# Fitting a nanobody to a LytTR-type domain

How can a binder grip a surface where greasy and charged side chains lie side by side? This site on an HTH LytTR-type domain-containing protein from Burkholderiales sets leucines and tyrosines among glutamates, arginines and histidines. A nanobody must cover the nonpolar parts while leaving the polar groups either water or a suitable partner.

Target sequence: MQRLHGTISPAQAASNAPIRILQASVGNQLHMVPVQDVVYFEAADKYVRVLTANHEYLLRTPLKELLLQLDAQEFWQIHRGTVVRSGSIAQTQRDDTGRLTLTLRERPEKLAVSRLYASRFKPM

Starting nanobody: QLQLVESGGGLVQAGGSMRLSCAASGSISGKLMGWHRQAPGKQRELVAAIFGSGTDMDDSVKGRFTISRDNTKNTVYLQMNSLKVEDTAVYYCARIKSSHSPESYWGQGTQVTVSS

Co-folded model of the target and the binder:
């Protein structure tokens, strides 16, 4: 519990074992959200919004601290405030302004990729 | 673009209850919404936030206040119980900015006054 909602020590930030379960408050309940169910995270003020296919949650853990506990091969930053699970990306495309966007397998919204983070999206 | 209108404020005795409403001019589904308050001489502070079923309450009001919403009415609620004099403030509804929605939207506020 405290590792996701409370304070993260510097030693935990260096861990080799990515977290597998998020613990998110819903009213007076604590919901256990498998990390593999997450489509993306988005920073919003002091919160991180967590979006799965069908549900939305809030975490107090800053996105920067959360990233240190996520598998970097699986979770990709695409914007200063947005981290997507790579398995949830269906395709990339450029819009009519030249901006790179992602479509998602599990959700209808598209995500913008900032230029700083766009370099990984290239053909193999 | 999005307009937010708070209602339900007024005068209440300490220990009492009050429910605030925030009517939005458009859909709040999928949006991070919050209640903030500003006491005289203080900075505006976030009191409660709601996103989907997810909620968070400031520690000062946890256990006494509850945030909820009705997406069919585009309305967010703040149920305030066990009110204290220190809860006296103007309460503001907001749509809270995010990286993909960089603009905040604020209501004009509703006064809550808690008398001893």
């Amino acid at each position: 519990m405290q590792r996701l909602h409370g304070t993260i020590s510097p030693a935990q930030a260096a861990s080799n074992a990515p977290i597998r379960i998020l613990q998110a408050s819903v009213g007076n309940q604590l919901h256990m959200v498998p990390v593999q169910d997450v489509v993306y995270f988005e920073a919003a003020d002091k919160y991180v919004r967590v979006l799965t296919a069908n549900h939305e949650y809030l975490l107090r853990t800053p996105l920067k601290e959360l990233l240190l506990q996520l598998d970097a091969q699986e979770f990709w930053q695409i914007h200063r405030g947005t981290v997507v699970r790579s398995g949830s990306i269906a395709q990339t495309q450029r819009d009519d302004t030249g901006r790179l966007t992602l479509t998602l397998r599990e959700r209808p919204e598209k995500l913008a990729v900032s230029r700083l983070y766009a370099s990984r999206f290239k053909p193999m | 673009q999005l307009q937010l209108v708070e209602s339900g404020g007024g005068l209440v005795q300490a220990g009492g209850s009050m429910r605030l409403s925030c009517a939005a001019s458009g859909s709040i589904s999928g949006k991070l919404m919050g209640w903030h308050r500003q006491a005289p001489g203080k900075q505006r502070e976030l009191v409660a936030a709601i996103f989907g079923s997810g909620t968070d309450m400031d520690d000062s009001v946890k256990g006494r206040f509850t945030i909820s919403r009705d997406n069919t009415k585009n309305t967010v609620y703040l149920q305030m119980n066990s009110l204290k004099v220190e809860d006296t403030a103007v309460y503001y509804c907001a749509r809270i900015k995010s990286s993909h929605s960089p603009e905040s939207y604020w209501g004009q506020g509703t006064q809550v006054t808690v008398s001893s």

All structures and binding outcomes here are computed, and none has been checked by experiment. Numbering is sequential along each chain and follows no antibody scheme. Each mutant is made from and compared with the parent sequence, the best design so far. Replacements are always in the binder.

## 1. I50A + G52H

In the binder's CDR2, Ile50 grazes target Leu58 and Gly52 grazes target Glu56. What follows from shrinking the first and enlarging the second?

Predicted binding is far weaker, and no reliable complex emerges. Since neither original residue makes much contact, one or both may instead maintain the loop's shape.

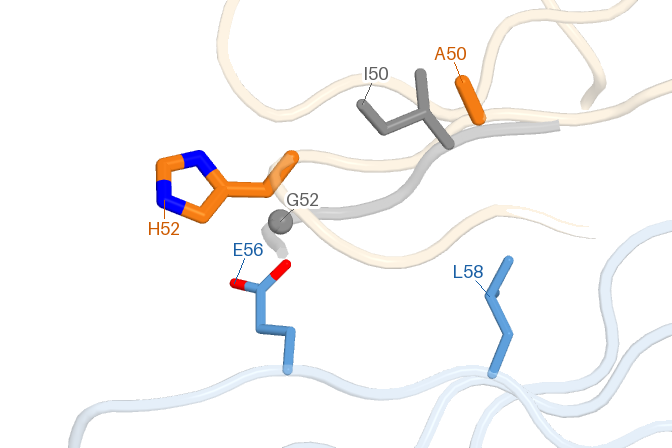
I50A + G52H near target Glu56 and Leu58, with old side chains gray, new ones orange and target residues blue. Each close-up shows one of several predicted models, with close polar atoms joined by dashes; the text counts only contacts that most of the models share.

## 2. F51E + S98L

Phe51 in CDR2 lies against target Arg49, Leu51, Glu56 and Leu58. Ser98 in CDR3 hydrogen-bonds to target Glu42 and touches Ala44. How do glutamate and leucine fare in their places?

The pair is predicted to be very harmful, leaving the binder's placement uncertain. Trading an aromatic ring for a charge beside leucines and another glutamate is a likely cause, though Leu98 also lacks serine's hydroxyl.

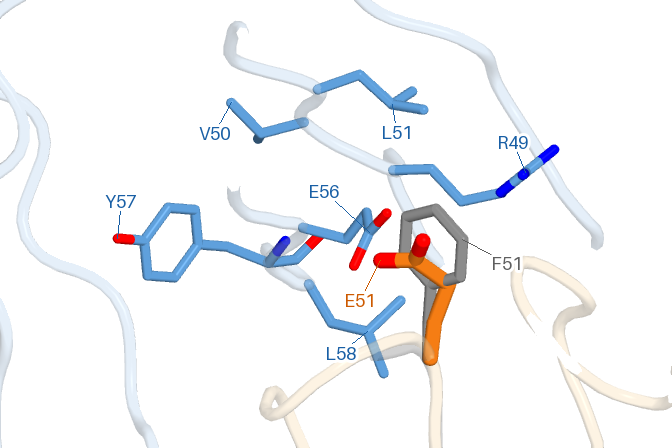
F51E laid onto the parent's pose, beside target Arg49, Leu51, Glu56 and Leu58.

## 3. S53E

Ser53 in CDR2 only skims target Val26, Gly27 and Glu56. What does a longer, acidic side chain do?

Predicted affinity increases, and S53E is carried forward. Glu53 rests against target Val26 and His55, hydrogen-bonds to His55, and bonds to the Glu56 backbone through both its side chain and its main chain. Its reach probably helps fasten CDR2 to this strand.

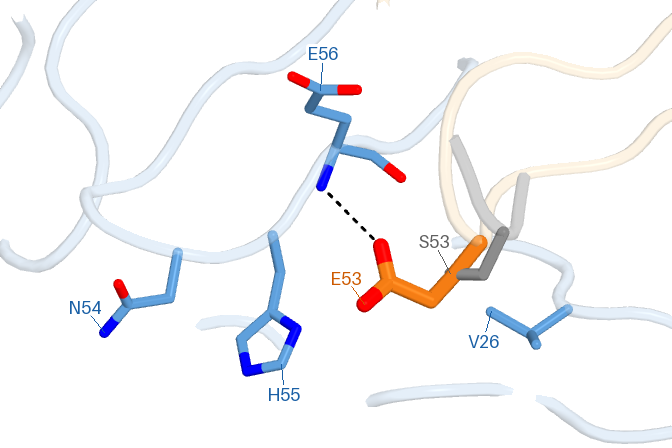
S53E beside target Val26, His55 and Glu56.

## 4. S99T

Ser99 in CDR3 touches target Glu42 and bonds to it through the binder's backbone. Does an added methyl group matter?

The replacement is predicted to be harmless but brings no gain, so the parent sequence stays. Thr99 touches target Glu42 and His79, while binder Ser98 gains a hydrogen bond to Glu42, possibly offsetting the one lost at position 99.

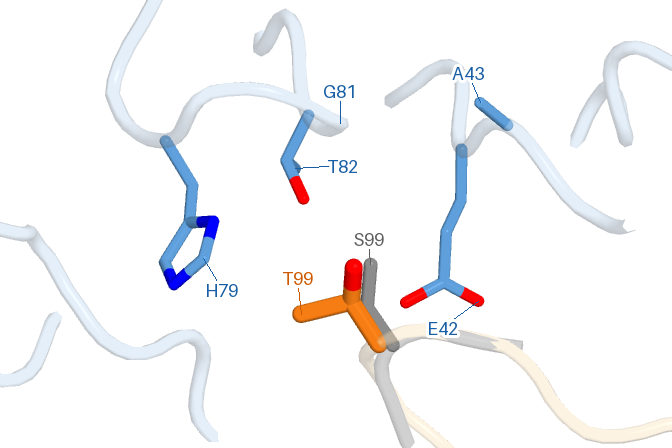
S99T beside target Glu42 and His79.

## 5. K31Y + S98T + S99N

Lys31 in CDR1 has no lasting contact. Binder Ser98 touches target Ala44 and hydrogen-bonds to Arg49, and binder Ser99 meets Glu42. What happens when all three change?

Predicted binding is stronger, and this mutant becomes the parent sequence. Thr98 sits against target Ala44 and Arg49, Asn99 hydrogen-bonds to target Glu42, and Tyr31 finds no steady partner. A closer CDR3 fit is plausible, but no single replacement can be credited.

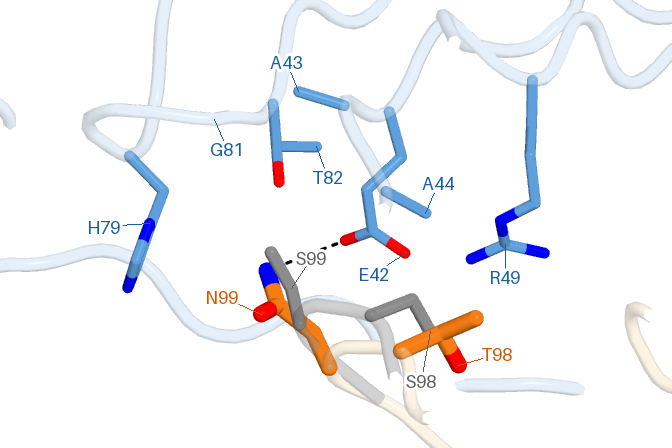
S98T + S99N near target Glu42, Ala44 and Arg49.

## 6. E53F + D56E

In CDR2, Glu53 bonds to target His55 and Glu56, while Asp56 hydrogen-bonds to target Tyr47 and forms a salt bridge with Arg60. What do a ring and a longer acid change?

Predicted affinity holds about level, and neither is kept. Phe53 retains the main-chain bond to target Glu56 and covers Val26, His55 and Tyr57, while the binder's new Glu56 preserves the salt bridge. Added packing may compensate for lost hydrogen bonds.

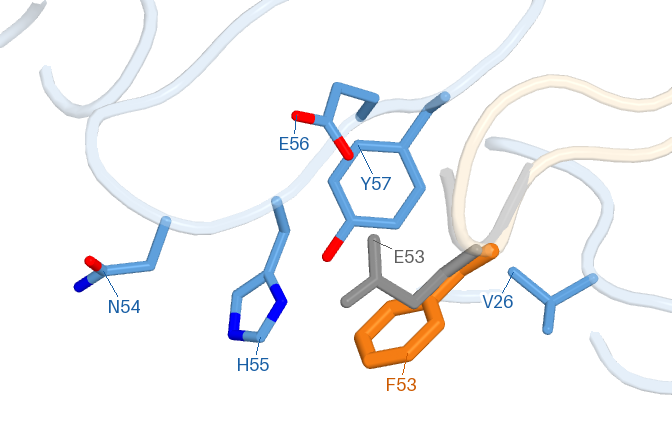
E53F beside target Val26, His55 and Tyr57.

## 7. E53G + N99A + H100S

Binder Glu53 engages target Val26, His55 and Glu56, and in CDR3 both Asn99 and His100 hydrogen-bond to target Glu42. How do smaller residues compare?

Predicted affinity decreases sharply. Ala99 and Ser100 still reach target Glu42, but Gly53 merely brushes Val26, and binder Thr55 loses its main-chain bond to target Ser25. A loosened CDR2 seems the likeliest explanation.

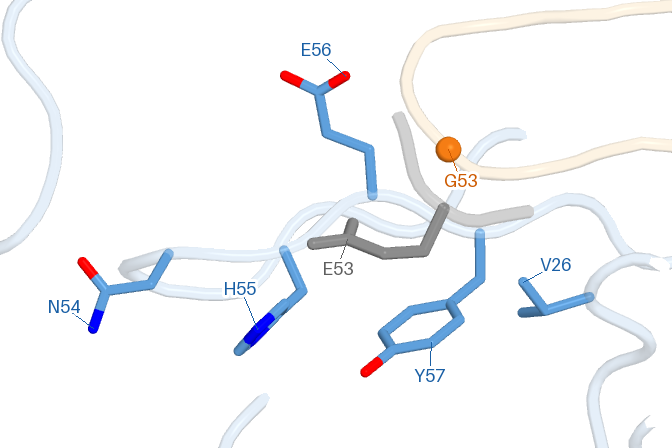
E53G beside target Val26, His55 and Glu56.

## 8. G52I + D58T

In CDR2, Gly52 lightly touches target Glu56, and Asp58 sits at the fringe of target Lys46 and Arg60. What is the effect of branched side chains here?

This mutant is predicted to bind far more weakly. Binder residues 52 to 54 make backbone bonds to target Glu56, but binder Leu32, Phe51 and Glu53 lose their packing against Leu58, Leu51 and Val26, respectively. As in mutant 1, the loop may need glycine's small size or flexibility.

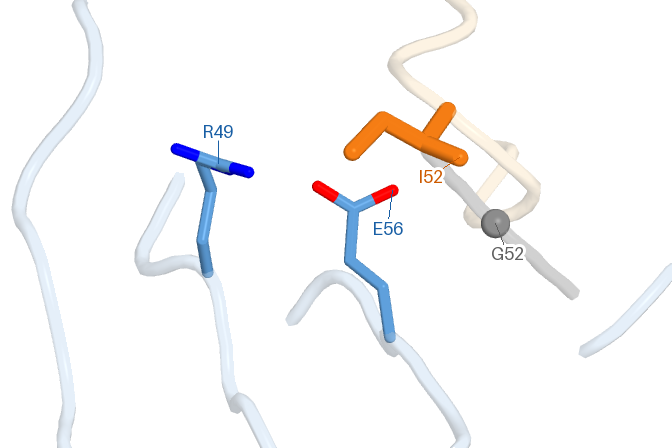
G52I near target Arg49 and Glu56.

## 9. D56G + H100R

Binder Asp56 holds target Tyr47 and Arg60, and binder His100 hydrogen-bonds to Glu42. What comes of removing the acid and introducing arginine?

The combination is predicted to be helpful, and both replacements are kept. Arg100 forms a salt bridge with target Glu42, hydrogen-bonds to Tyr40 and touches Glu109, despite the nearby positive Arg49. Gly56 makes little contact, but binder Leu46 and Met57 gain backbone bonds to target Lys46 and Tyr47. The new charge pair, a resettled backbone or both could account for the gain.

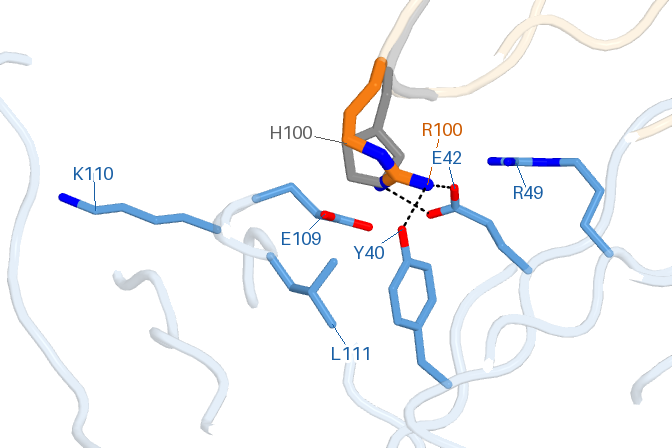
H100R among target Tyr40, Glu42, Arg49 and Glu109.

## 10. T55Y

Thr55 in CDR2 hydrogen-bonds to the target backbone at Ser25 and Gly27. How does tyrosine, which also carries a hydroxyl, compare?

Predicted binding is much weaker, with no dependable binding geometry. Threonine holds its hydroxyl close to the main chain, and the long ring probably cannot fit so near the target's backbone.

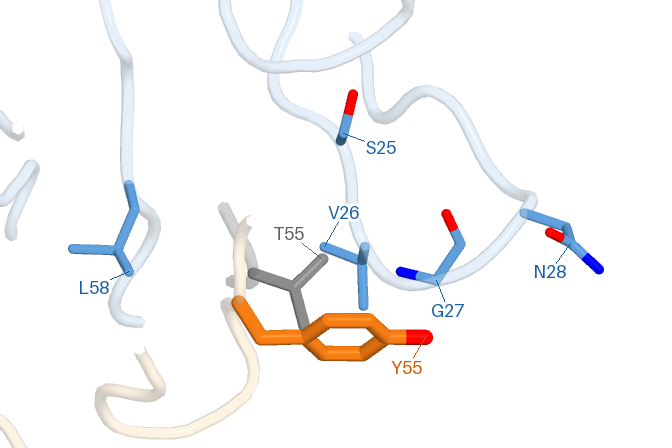
T55Y beside target Ser25, Val26 and Gly27.

## 11. A49L + I50V + R100H

In CDR2, Ala49 rests on target Tyr47 and Ile50 grazes target Leu58, while Arg100 in CDR3 pairs with target Glu42. What if the first grows, the second shrinks and the third returns to histidine?

Predicted affinity decreases. Leu49 still meets Tyr47, but His100 makes only faint contacts, and binder Leu46 and Asp58 lose their bonds to target Lys46. Both the missing arginine and crowding near Tyr47 may contribute.

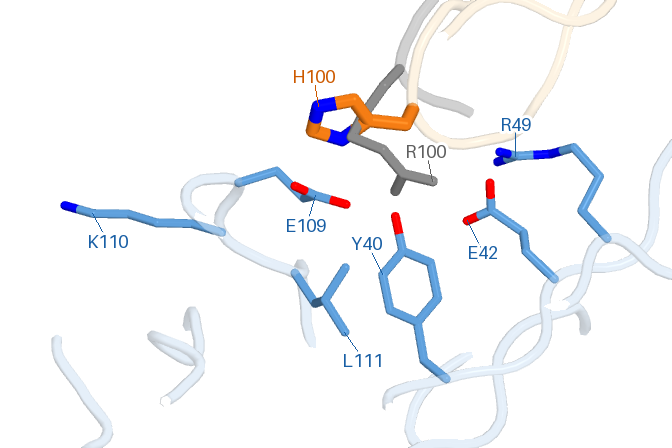
R100H near target Tyr40, Glu42 and Arg49.

## 12. F51Y + R100Y

Binder Phe51 covers the patch around target Leu51 and Leu58, and binder Arg100 bonds to Tyr40 and Glu42. How does tyrosine serve at both positions?

Together the replacements are predicted to be harmful. Tyr51 keeps the ring's contacts and adds a hydrogen bond to target Arg49. Tyr100 lies against target Tyr40, Glu42 and Leu111 but cannot form a salt bridge, which may be the main cost.

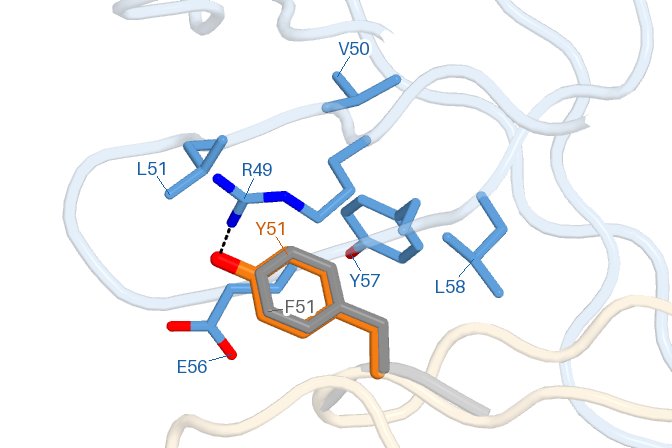
F51Y beside target Arg49, Leu51 and Leu58.

## 13. N99K + S104T

In CDR3, Asn99 hydrogen-bonds to target Glu42, while Ser104 has no regular partner. What do lysine and threonine do here?

Predicted binding is stronger, and both enter the parent sequence. Lys99 lies along target Glu42 and hydrogen-bonds to His79, while Thr104 stays off the interface. Lysine's reach and positive charge plausibly suit this spot, although its effect is not isolated.

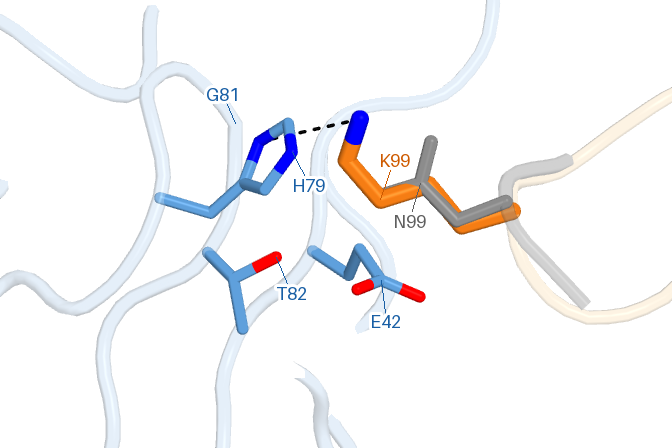
N99K beside target Glu42 and His79.

## 14. I50Y + G56F

Binder Ile50 and Gly56 make only glancing contact with target Leu58, and the glycine also skims Tyr47. What happens with aromatic rings at both CDR2 positions?

Predicted affinity decreases steeply, and the complex cannot be modelled with confidence. The rings may crowd the interface or distort CDR2, since light contact need not mean spare room.

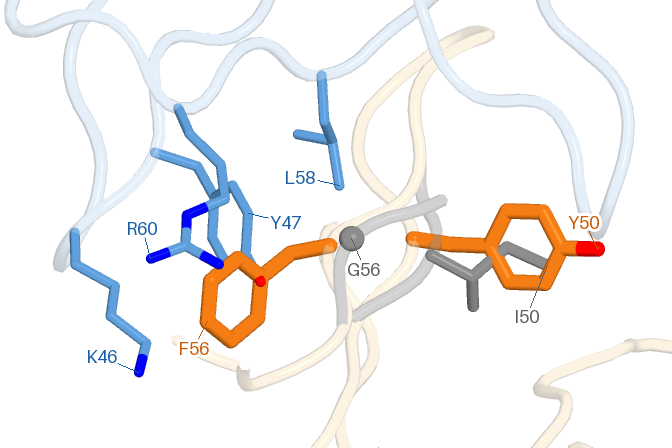
I50Y + G56F laid onto the parent's pose, near target Tyr47, Leu58 and Arg60.

## 15. T55H + R100V

Binder Thr55 bonds to the backbone of target Ser25 and Gly27. Binder Arg100 now pairs with Glu42 and bonds to the target backbone at Lys110. How do histidine and valine fare?

The pair is predicted to be very harmful. His55 keeps the bonds to Ser25 and Gly27, whereas Val100 hardly reaches the target. This suggests that losing arginine is costly, without clearing His55.

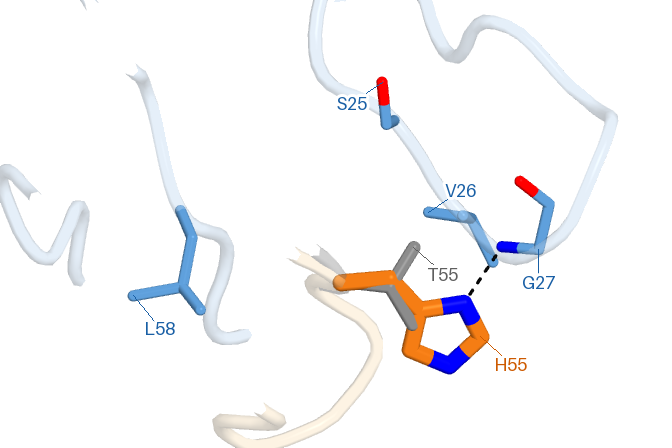
T55H beside target Ser25, Val26 and Gly27.

## 16. A49W + M57V + K99H

Binder Ala49 touches target Tyr47, the backbone of Met57 in CDR2 bonds to target Tyr47 and Arg60, and binder Lys99 meets Glu42 and His79. What results from replacing all three?

Predicted binding is far weaker, and no trustworthy arrangement appears. Tryptophan may be too bulky against Tyr47, but there are no reliable contacts to separate the three effects.

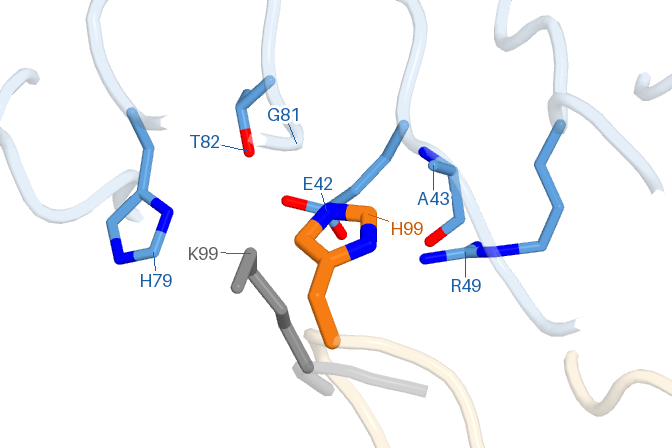
K99H laid onto the parent's pose, near target Glu42 and His79.

## 17. A49T + I50V

Binder Ala49 sits against target Tyr47, and its neighbor Ile50 just reaches target Leu58. How much do two modest changes in size matter?

Predicted affinity decreases greatly. The modelled binder shifts, leaving Thr49 faintly touching target Glu106 and Pro108, and Val50 without a stable contact. A polar, branched residue may fit poorly at position 49, though I50V could share responsibility.

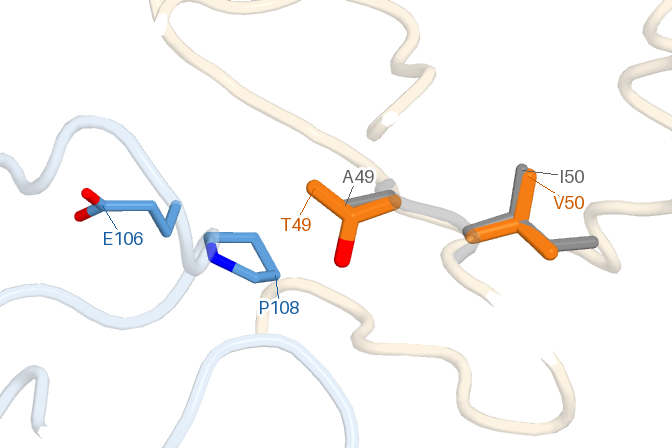
A49T + I50V near target Glu106 and Pro108, with the parent binder laid onto the new pose.

## What this target wants from a binder

Mutant 13 is the best design overall, with far stronger predicted binding than the start. It carries K31Y + S53E + D56G + S98T + S99K + H100R + S104T.

Final sequence: QLQLVESGGGLVQAGGSMRLSCAASGSISGYLMGWHRQAPGKQRELVAAIFGEGTGMDDSVKGRFTISRDNTKNTVYLQMNSLKVEDTAVYYCARIKTKRSPETYWGQGTQVTVSS

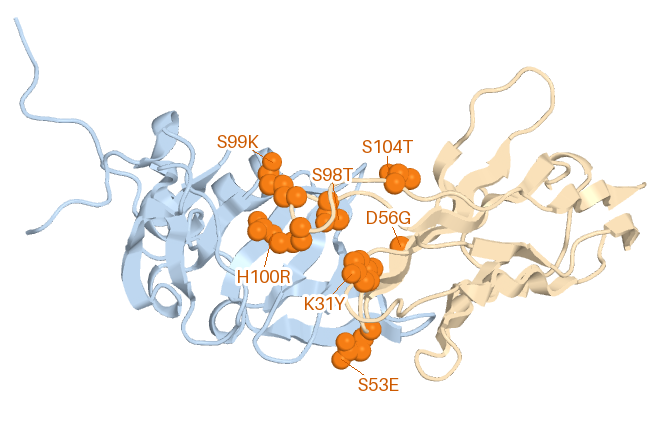
The final complex, with the target pale blue, the binder pale orange and side chains that differ from the start as orange spheres.

The predictions favor an interface centered on CDR2. Binder Phe51 supplies a ring over target Leu51 and Leu58, with Leu32 of CDR1 alongside, while binder Leu46 and a small Ala49 meet target Tyr47. Position 53 needs enough length to reach target Val26 and His55, as glutamate and phenylalanine do, and a compact Thr55 suits the target backbone at Ser25 and Gly27.

Around this core, the favored design matches charges. Binder Asp58 and Asp59 pair with target Lys46 and Arg60. In CDR3, Thr98 lies against target Ala44 and Arg49, and the long, basic Lys99 and Arg100 engage the area around target Glu42 and His79.

The predictions disfavor tyrosine at binder position 55. On the less direct evidence of combined replacements, they also argue against placing an acid at 51, enlarging Ala49 or Gly52, replacing Ile50, removing the side chain at 53 and giving up Arg100.